The target was the ATP synthase F1 subunit epsilon from a Patescibacteria group bacterium, possibly only one domain of it, and the binder was a nanobody, numbered sequentially along the chain shown.

Target sequence: MNKLSLKIITIDKIAFEGEAIAVTVPAKDGLITVYANHTPLISVLSSGVISVKKENEEKTDFKISEGVLEVRQGSNVLVLTDKAEVLIKAS

Starting binder: QVQLQESGGGLVQAGGSLRLSCAASAASGTILLMGWYRQAPGKERAAAAAAYKDYFFRAADSVKGRFTISRDNAKNTVYLQMNSLKPEDTAVYYCAALALDGPLQRYWGQGTQVTVSS

In silico complex, binder last:
């Protein structure tokens, strides 16, 4: 599958920078899942969990505070948030 | 490169208001986020408020309800309206920007002093 570029950014640091198959975010009106080649989109995010799906079914989750999702041209996806912490899970 | 110019600081009595401005100029790249940090004497610099375009506005818990950030995208300028000021708000207030032009980079202004007298 095609990949997107994801950056999860706080005012203090870059919490994540890498490629993904899909990213699922807690938008104000419900979950949004973004794949590569998604049309441009800006959405406000609530506190919750961002789920990043990588190749080989691997997933990484981040607990975030409120923020914003921006899907840009060229499969570039940005998440801006106040806080982002990796949620470590067994495989 | 991004250059930031703060203004609007000064001396104010407790309970008063100030409005800070930060104008940004960029030679290249895209300014994603603009915000305000503050550094009180003897303390670490801490985030006070942040704005992403006209969609996402956040204030730190310590100033929530008293400070409001806004942004004029046409002028690449952010404003921090500070109401109900307290002596503990005394600090140097720095404008900061995160810009994307290839790598993501953070830029800082020179700072503007805010002093709140009792």
């Amino acid at each position: 599958m095609n990949k997107l570029s994801l950056k999860i950014i706080t005012i203090d640091k870059i919490a994540f920078e890498g490629e993904a198959i899909a990213v699922t975010v807690p938008a104000k009106d419900g979950l949004i899942t973004v794949y590569a080649n998604h049309t441009p989109l800006i959405s406000v995010l609530s506190s919750g969990v961002i789920s990043v799906k990588k190749e080989n079914e691997e997933k990484t989750d981040f607990k975030i505070s409120e923020g914003v999702l921006e899907v840009r041209q060229g499969s570039n996806v940005l998440v801006l948030t106040d806080k982002a912490e990796v949620l470590i899970k067994a495989s | 490169q991004v250059q930031l110019q703060e203004s609007g600081g000064g001396l104010v009595q407790a309970g008063g208001s100030l409005r800070l401005s930060c104008a940004a100029s960029a030679a290249s790249g895209t300014i994603l986020l603009m915000g305000w940090y503050r550094q009180a004497p003897g303390k670490e610099r801490a985030a006070a408020a942040a704005a992403y375009k006209d969609y996402f506005f956040r204030a730190a818990d310590s100033v929530k309800g008293r400070f409001t950030i806004s942004r004029d995208n046409a002028k690449n300028t952010v404003y921090l309206q500070m109401n109900s000021l307290k002596p503990e708000d005394t600090a140097v207030y720095y404008c900061a920007a995160l810009a994307l032009d290839g790598p993501l980079q953070r830029y800082w202004g020179q700072g503007t002093q805010v002093t709140v007298s009792s």

The site posed a mixed chemical problem. Target strands offered a greasy surface, including I9, I14, V68, L78 and L80, with I11 in a neighbouring loop. Charged residues were scattered around it: K7, E17, E70 and R72 on strands, D12 and D82 in loops. A binder had to cover the nonpolar surface without stranding those charges. The starting design placed L104 against I9 and I14, Y52 and K53 at E70, and R58 near E66 and D82. All structures and changes in affinity described here were computed, not measured in an experiment.

## Variant 1: D101W

This mutation replaced an acid with a large aromatic residue in CDR3. Predicted affinity rose, and W101 was carried into the template. D101 had made no steady contact with the target, whereas W101 lay against E70, R72, N76, V77 and L78. The modelled pose shifted: F57 reached L80 and A59 reached I11, while L32, L33 and Y37 lost packing. The broad aromatic surface probably outweighed those losses.

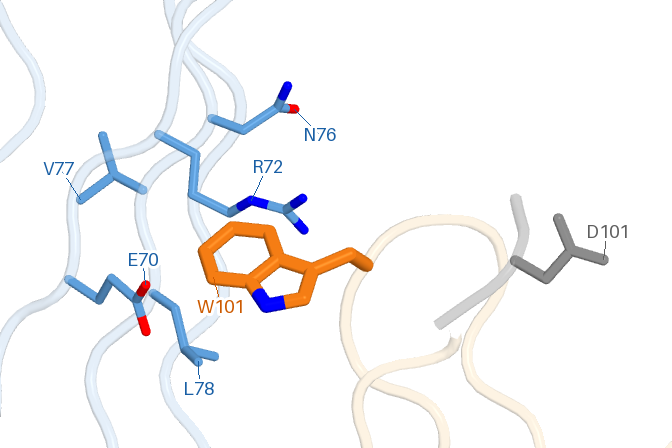
D101W in close-up, with the old side chain gray, the new one orange, and target residues E70, R72, N76, V77 and L78 blue. Each close-up shows one of several predicted models, with close polar atoms joined by dashes; the text follows the consensus of the predictions, so the two can differ.

## Variant 2: Y52F

In CDR2, tyrosine became phenylalanine, which differs only by lacking the hydroxyl. Predicted affinity fell far, so the template stayed as it was. Y52 had hydrogen-bonded to E70 and packed against E70, L78 and L80; F52 kept only L80. The pose moved, and F57 lost L80, T81 and D82, although L32 and F56 gained contacts. Losing the polar group that faced charged E70 probably contributed.

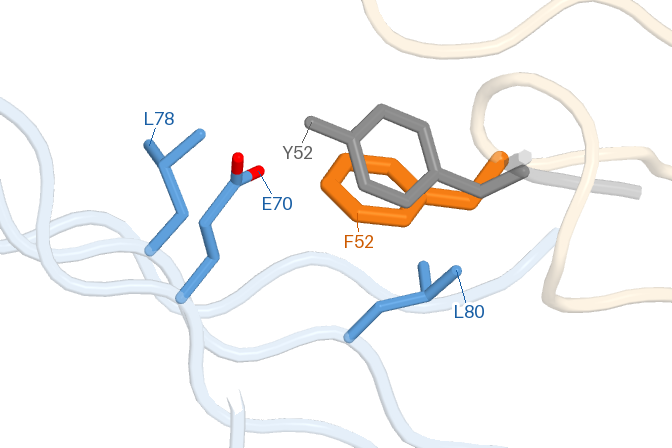
Y52F in close-up, with target residues E70, L78 and L80.

## Variant 3: A59Y

Here a small CDR2 residue became a bulky aromatic one. Predicted affinity dropped far below the template's, and the mutation was not kept. A59 had rested on I11, but Y59 found no steady contact in a shifted pose. F57 lost L80 and T81, and Y55 lost V68; a new salt bridge from R58 to D82 did not make up for this. The likely reason was size, with too little room for the larger ring.

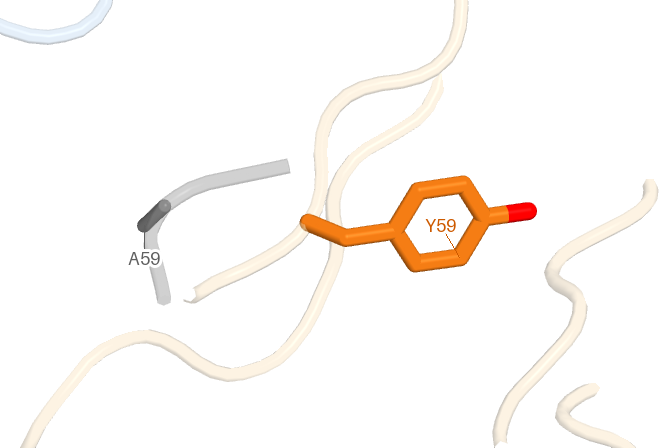
A59Y in close-up, where no target residue is near enough to be drawn.

## Variant 4: F57P + W101S

These mutations removed an aromatic residue from CDR2 and another from CDR3. Predicted affinity fell by a large margin, and the template was retained. F57 had covered L80, T81 and D82, while W101 had covered E70, R72, N76, V77 and L78. The model gave no reliable placement for the variant, so its new contacts could not be read. Loss of aromatic surface was a plausible cause, but the two mutations could not be separated.

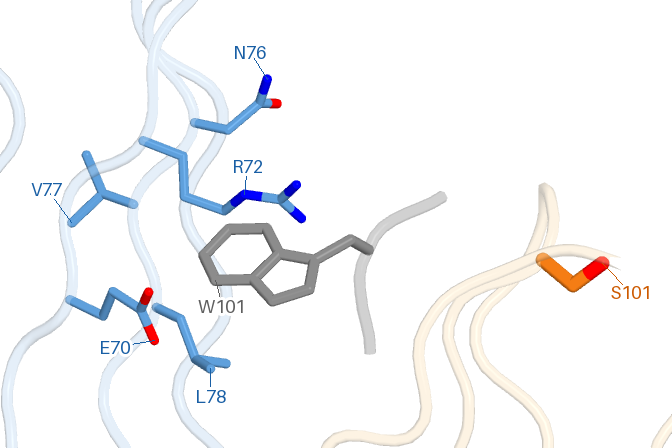
W101S from the paired variant, overlaid on the template's pose, with target residues E70, R72, N76, V77 and L78.

## Variant 5: Y52M

Position 52 was changed again, this time to a flexible, nonpolar methionine. Predicted affinity fell far, leaving the template in place. M52 packed against T10 and L80, but the hydrogen bond to E70 and the packing on L78 were gone. As in the Y52F variant, the pose moved and F57 lost its contacts, while L32 and F56 gained some. Both replacements lacked tyrosine's polar hydroxyl, which suggests that greasy contact alone was insufficient here.

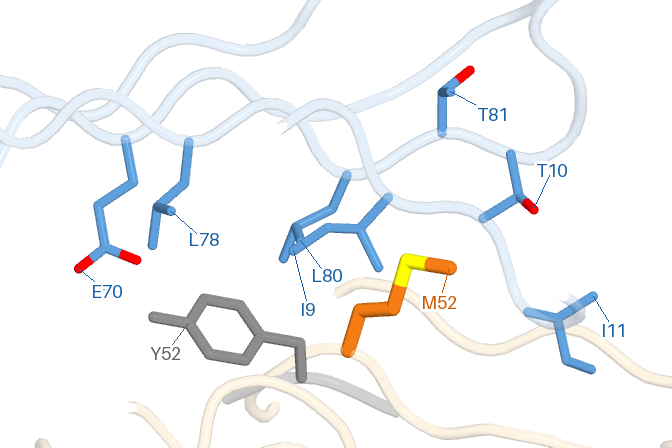
Y52M in close-up, with E70, L78, L80 and T10 among the target residues drawn.

## Variant 6: A99S

This CDR3 mutation added a small hydroxyl. Predicted affinity rose, and S99 joined W101 in the template. Neither A99 nor S99 made a steady contact with the target. The only listed change was elsewhere, where Y52 lost its packing on E70 but kept its hydrogen bond to that residue. The contacts therefore do not explain the gain.

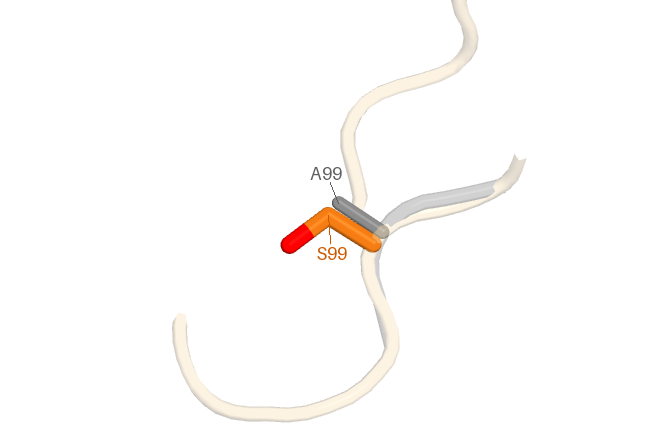
A99S in close-up, with no target residue near enough to be drawn.

## Variant 7: F57Y + G102D

One mutation added a hydroxyl to the CDR2 aromatic ring; the other put an acid in place of a CDR3 glycine. Predicted affinity fell far, and neither was adopted. F57 had packed against L80, T81 and D82, and the backbone of G102 had hydrogen-bonded to K7. No trustworthy pose emerged for the variant. An acid might have been expected to suit nearby K7, so simple charge matching did not account for the result, and the blame could not be divided.

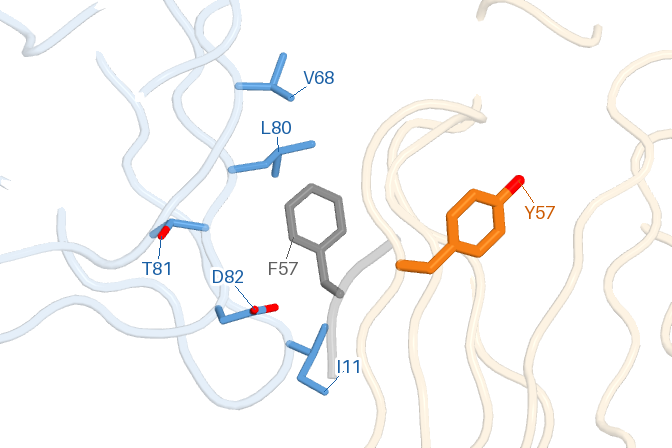
F57Y from the paired variant, overlaid on the template's pose, with target residues I11, V68, L80, T81 and D82.

## Variant 8: F56L

In CDR2, an aromatic side chain gave way to a smaller, branched one. Predicted affinity fell far, so F56 remained in the template. Neither residue made a steady contact with the target, and no other contact change was listed. The interface offers no explanation for so large a loss.

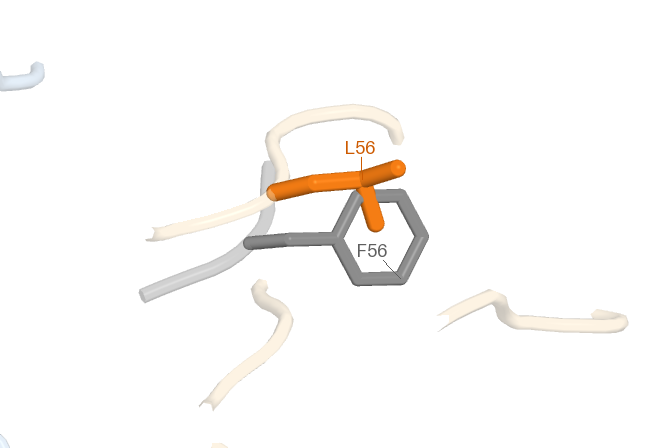
F56L in close-up, with no target residue near enough to be drawn.

## Variant 9: L104G

This mutation stripped the side chain from a CDR3 leucine. Predicted affinity dropped far, and L104 was kept. The leucine had packed against K7, I9, I14 and E17, while G104 retained only a slight touch on K7. L33 and Y37 gained I11, and Y52 regained packing on E70, but F57 lost T81 and the backbone of R58 lost its hydrogen bond to D82. The simplest inference is that glycine left the nonpolar patch at I9 and I14 uncovered.

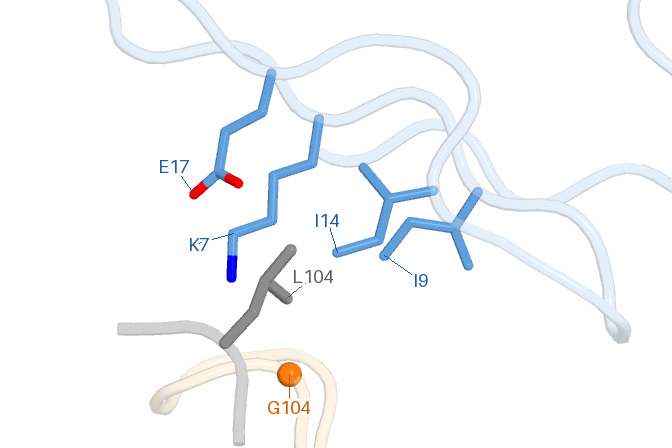
L104G in close-up, with target residues K7, I9, I14 and E17.

## Variant 10: G102A

Position 102 now gained just a methyl group. Even so, predicted affinity fell far, and the template kept its glycine. The backbone hydrogen bonds from both G102 and L100 to K7 disappeared, and L104 lost E17. Y52 regained packing on E70. The added bulk, though small, may have disturbed how this stretch of CDR3 met K7.

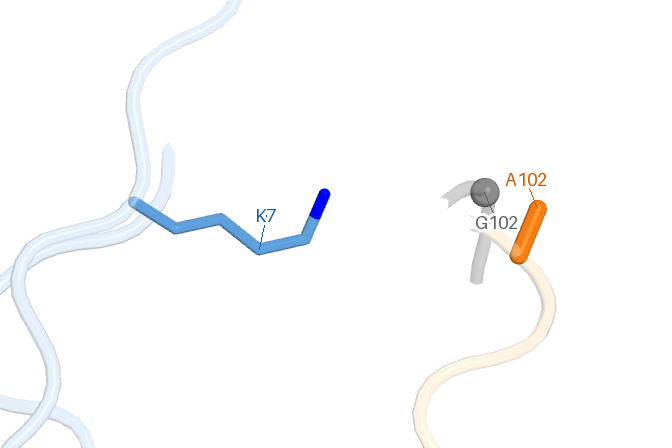
G102A in close-up, with target residue K7.

## Variant 11: A59W

Position 59 was enlarged again, to tryptophan. Predicted affinity fell, though less severely than with tyrosine, and the alanine stayed. W59 lay against T81 and D82 instead of I11. Y37 gained contacts with I11 and D12, including a hydrogen bond to D12, but A47 and A50 lost I11, and F57 lost T81. The bulky ring made contacts of its own, yet probably crowded out close packing around I11.

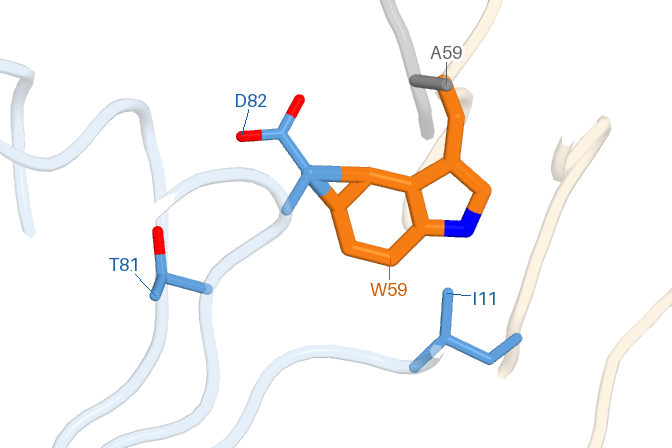
A59W in close-up, with target residues I11, T81 and D82.

## Variant 12: R58Y + L100Y

Two tyrosines were introduced, one in CDR2 and one in CDR3. Predicted affinity fell far, and the template was unchanged. The backbone of R58 had hydrogen-bonded to D82; Y58 only packed there. L100 had packed on L78 and L80 and hydrogen-bonded to K7 through its backbone, but Y100 kept only L78. The pose shifted, F57 lost L80 and T81, and W101 lost E70, despite gains by L33, F56 and R106. Poorer cover of the greasy surface may have mattered, but neither mutation could be singled out.

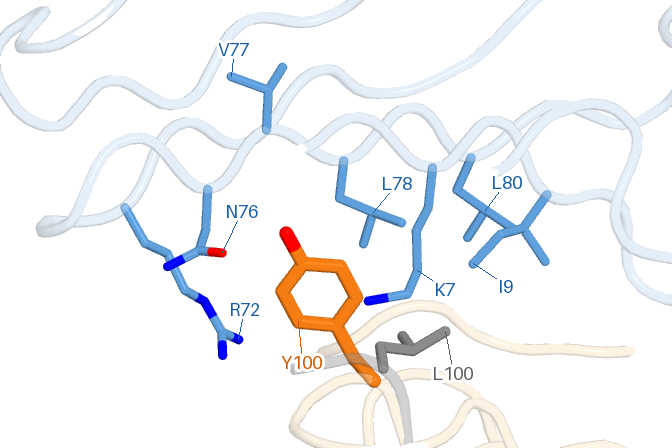
L100Y from the paired variant in close-up, with K7, L78 and L80 among the target residues drawn.

## Variant 13: R58L

This mutation tested position 58 alone, exchanging a positive side chain for a nonpolar one. Predicted affinity fell far, and R58 stayed. L58 packed against I11 and D82, but the backbone hydrogen bond to D82 was lost. F57 also lost L80 and T81, while Y52 gained L78 and F56 gained G67 and V68. Removing a positive charge beside acidic D82 was a likely part of the cost.

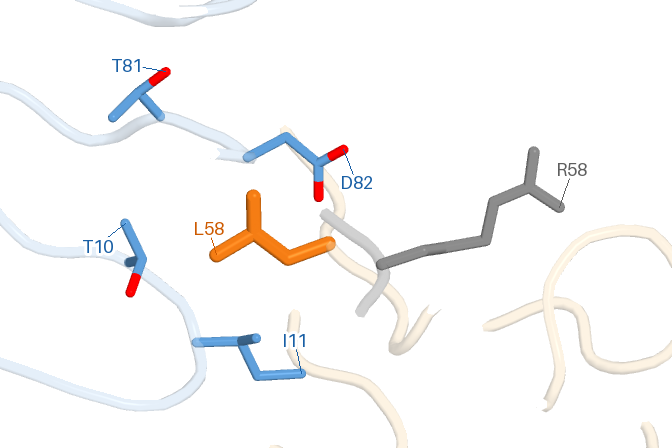
R58L in close-up, with target residues T10, I11, T81 and D82.

## Variant 14: Y52P + F57Y

Both mutations fell in CDR2. Predicted affinity dropped far, and the template was left alone. Y52 had hydrogen-bonded to E70 and packed on L80, next to F57's contacts with L80, T81 and D82. The variant had no dependable pose. Proline cannot supply tyrosine's hydroxyl, which fits the earlier losses at position 52, but the share due to F57Y remained unknown.

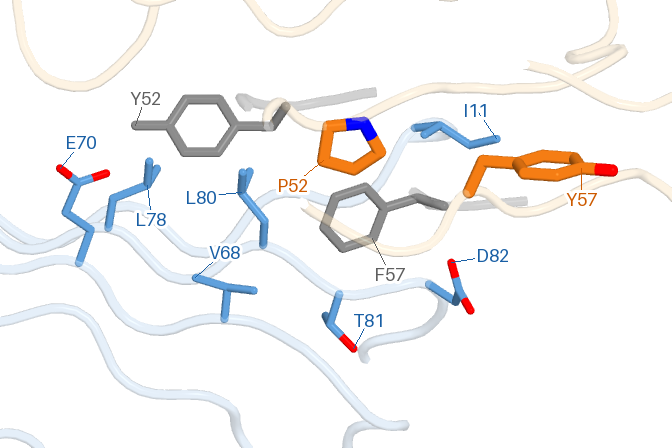
Y52P and F57Y overlaid on the template's pose, with E70, L78, L80, T81 and D82 among the target residues drawn.

## Variant 15: L33R + F57Y

A CDR1 leucine became a positively charged arginine, again alongside F57Y. Predicted affinity fell far, so neither mutation entered the template. L33 had only grazed I9 and L80, and the variant's own contacts could not be placed with confidence. A charge beside those nonpolar residues was probably unwelcome, but the pairing prevents a firm assignment.

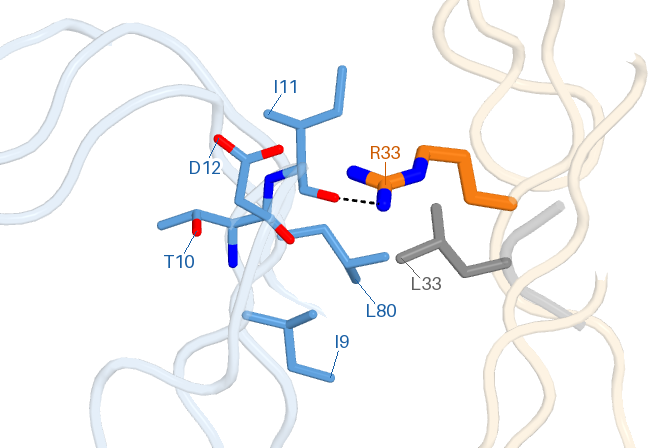
L33R from the paired variant in close-up, with target residues I9, T10, I11, D12 and L80.

## Variant 16: F57G

This variant removed the side chain at position 57 without any other mutation. Predicted affinity fell far, and F57 was retained. The phenylalanine had packed against L80, T81 and D82; no reliable pose showed what replaced those contacts. Glycine has no ring with which to cover L80, the most likely reason for the loss.

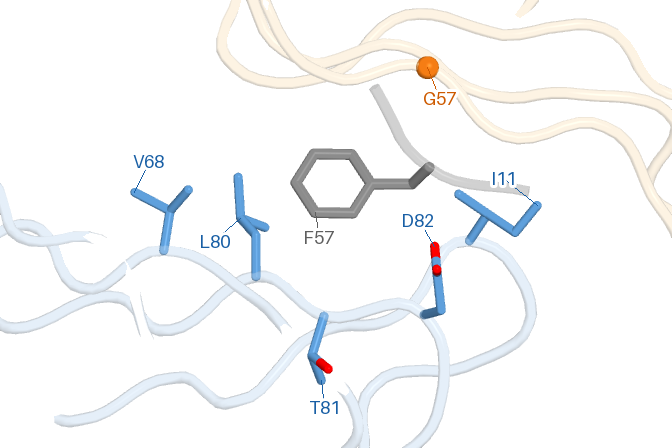
F57G overlaid on the template's pose, with target residues I11, V68, L80, T81 and D82.

## Variant 17: I31E + L98Q

A CDR1 isoleucine became an acid, and a CDR3 leucine became a polar amide. Predicted affinity rose, and both mutations were carried forward. I31 had only brushed R72, whereas E31 formed a salt bridge with it. Q98 lost L98's packing on I9, but L100 took up contact there. Opposite charges at E31 and R72 offer a plausible reason, though the pair was never separated.

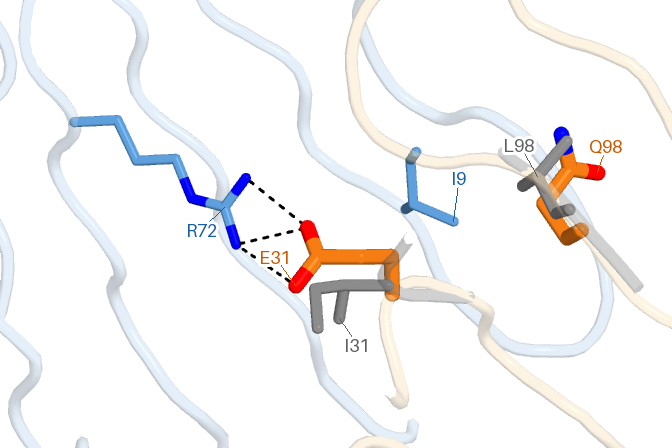
I31E and L98Q in close-up, with target residues I9 and R72.

## The resulting design

The best design combined I31E, L98Q, A99S and D101W. Its predicted affinity was far above that of the starting binder, and its modelled interface was confident.

Final binder: QVQLQESGGGLVQAGGSLRLSCAASAASGTELLMGWYRQAPGKERAAAAAAYKDYFFRAADSVKGRFTISRDNAKNTVYLQMNSLKPEDTAVYYCAAQSLWGPLQRYWGQGTQVTVSS

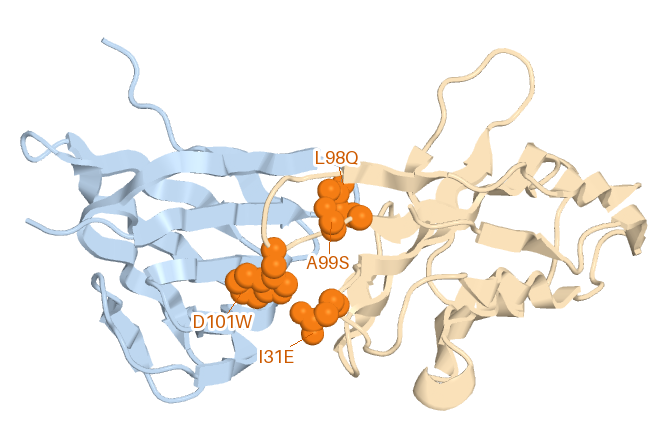
The final complex, with the target pale blue, the binder pale orange, and side chains that differ from the starting design shown as orange spheres.

## What this target wants from a binder

The predictions favored a greasy core with well-placed polar contacts around it. L104 covered I9 and I14, and glycine there was costly. F57 covered L80; its loss to glycine was costly alone, while tyrosine was tried only in combination. W101 suited the mixed surface from E70 to L78. L100 also served the nonpolar patch, though its replacement was tested only alongside R58Y.

Position 52 favored tyrosine, which could both pack and hydrogen-bond to E70; phenylalanine and methionine fell short. Arginine was preferred to leucine at position 58, near D82. An acid at position 31 looked promising opposite R72, with its separate contribution unproven. Small residues mattered too: alanine at 59 beside I11, and glycine at 102, where the backbone met K7.

The predictions advised against bulk at 59, any side chain tried at 102, and loss of greasy cover at 104. Positive charge at 33 was also suspect, though tested only with F57Y. F56 was best left alone and S99 kept, even though the contacts explained neither preference.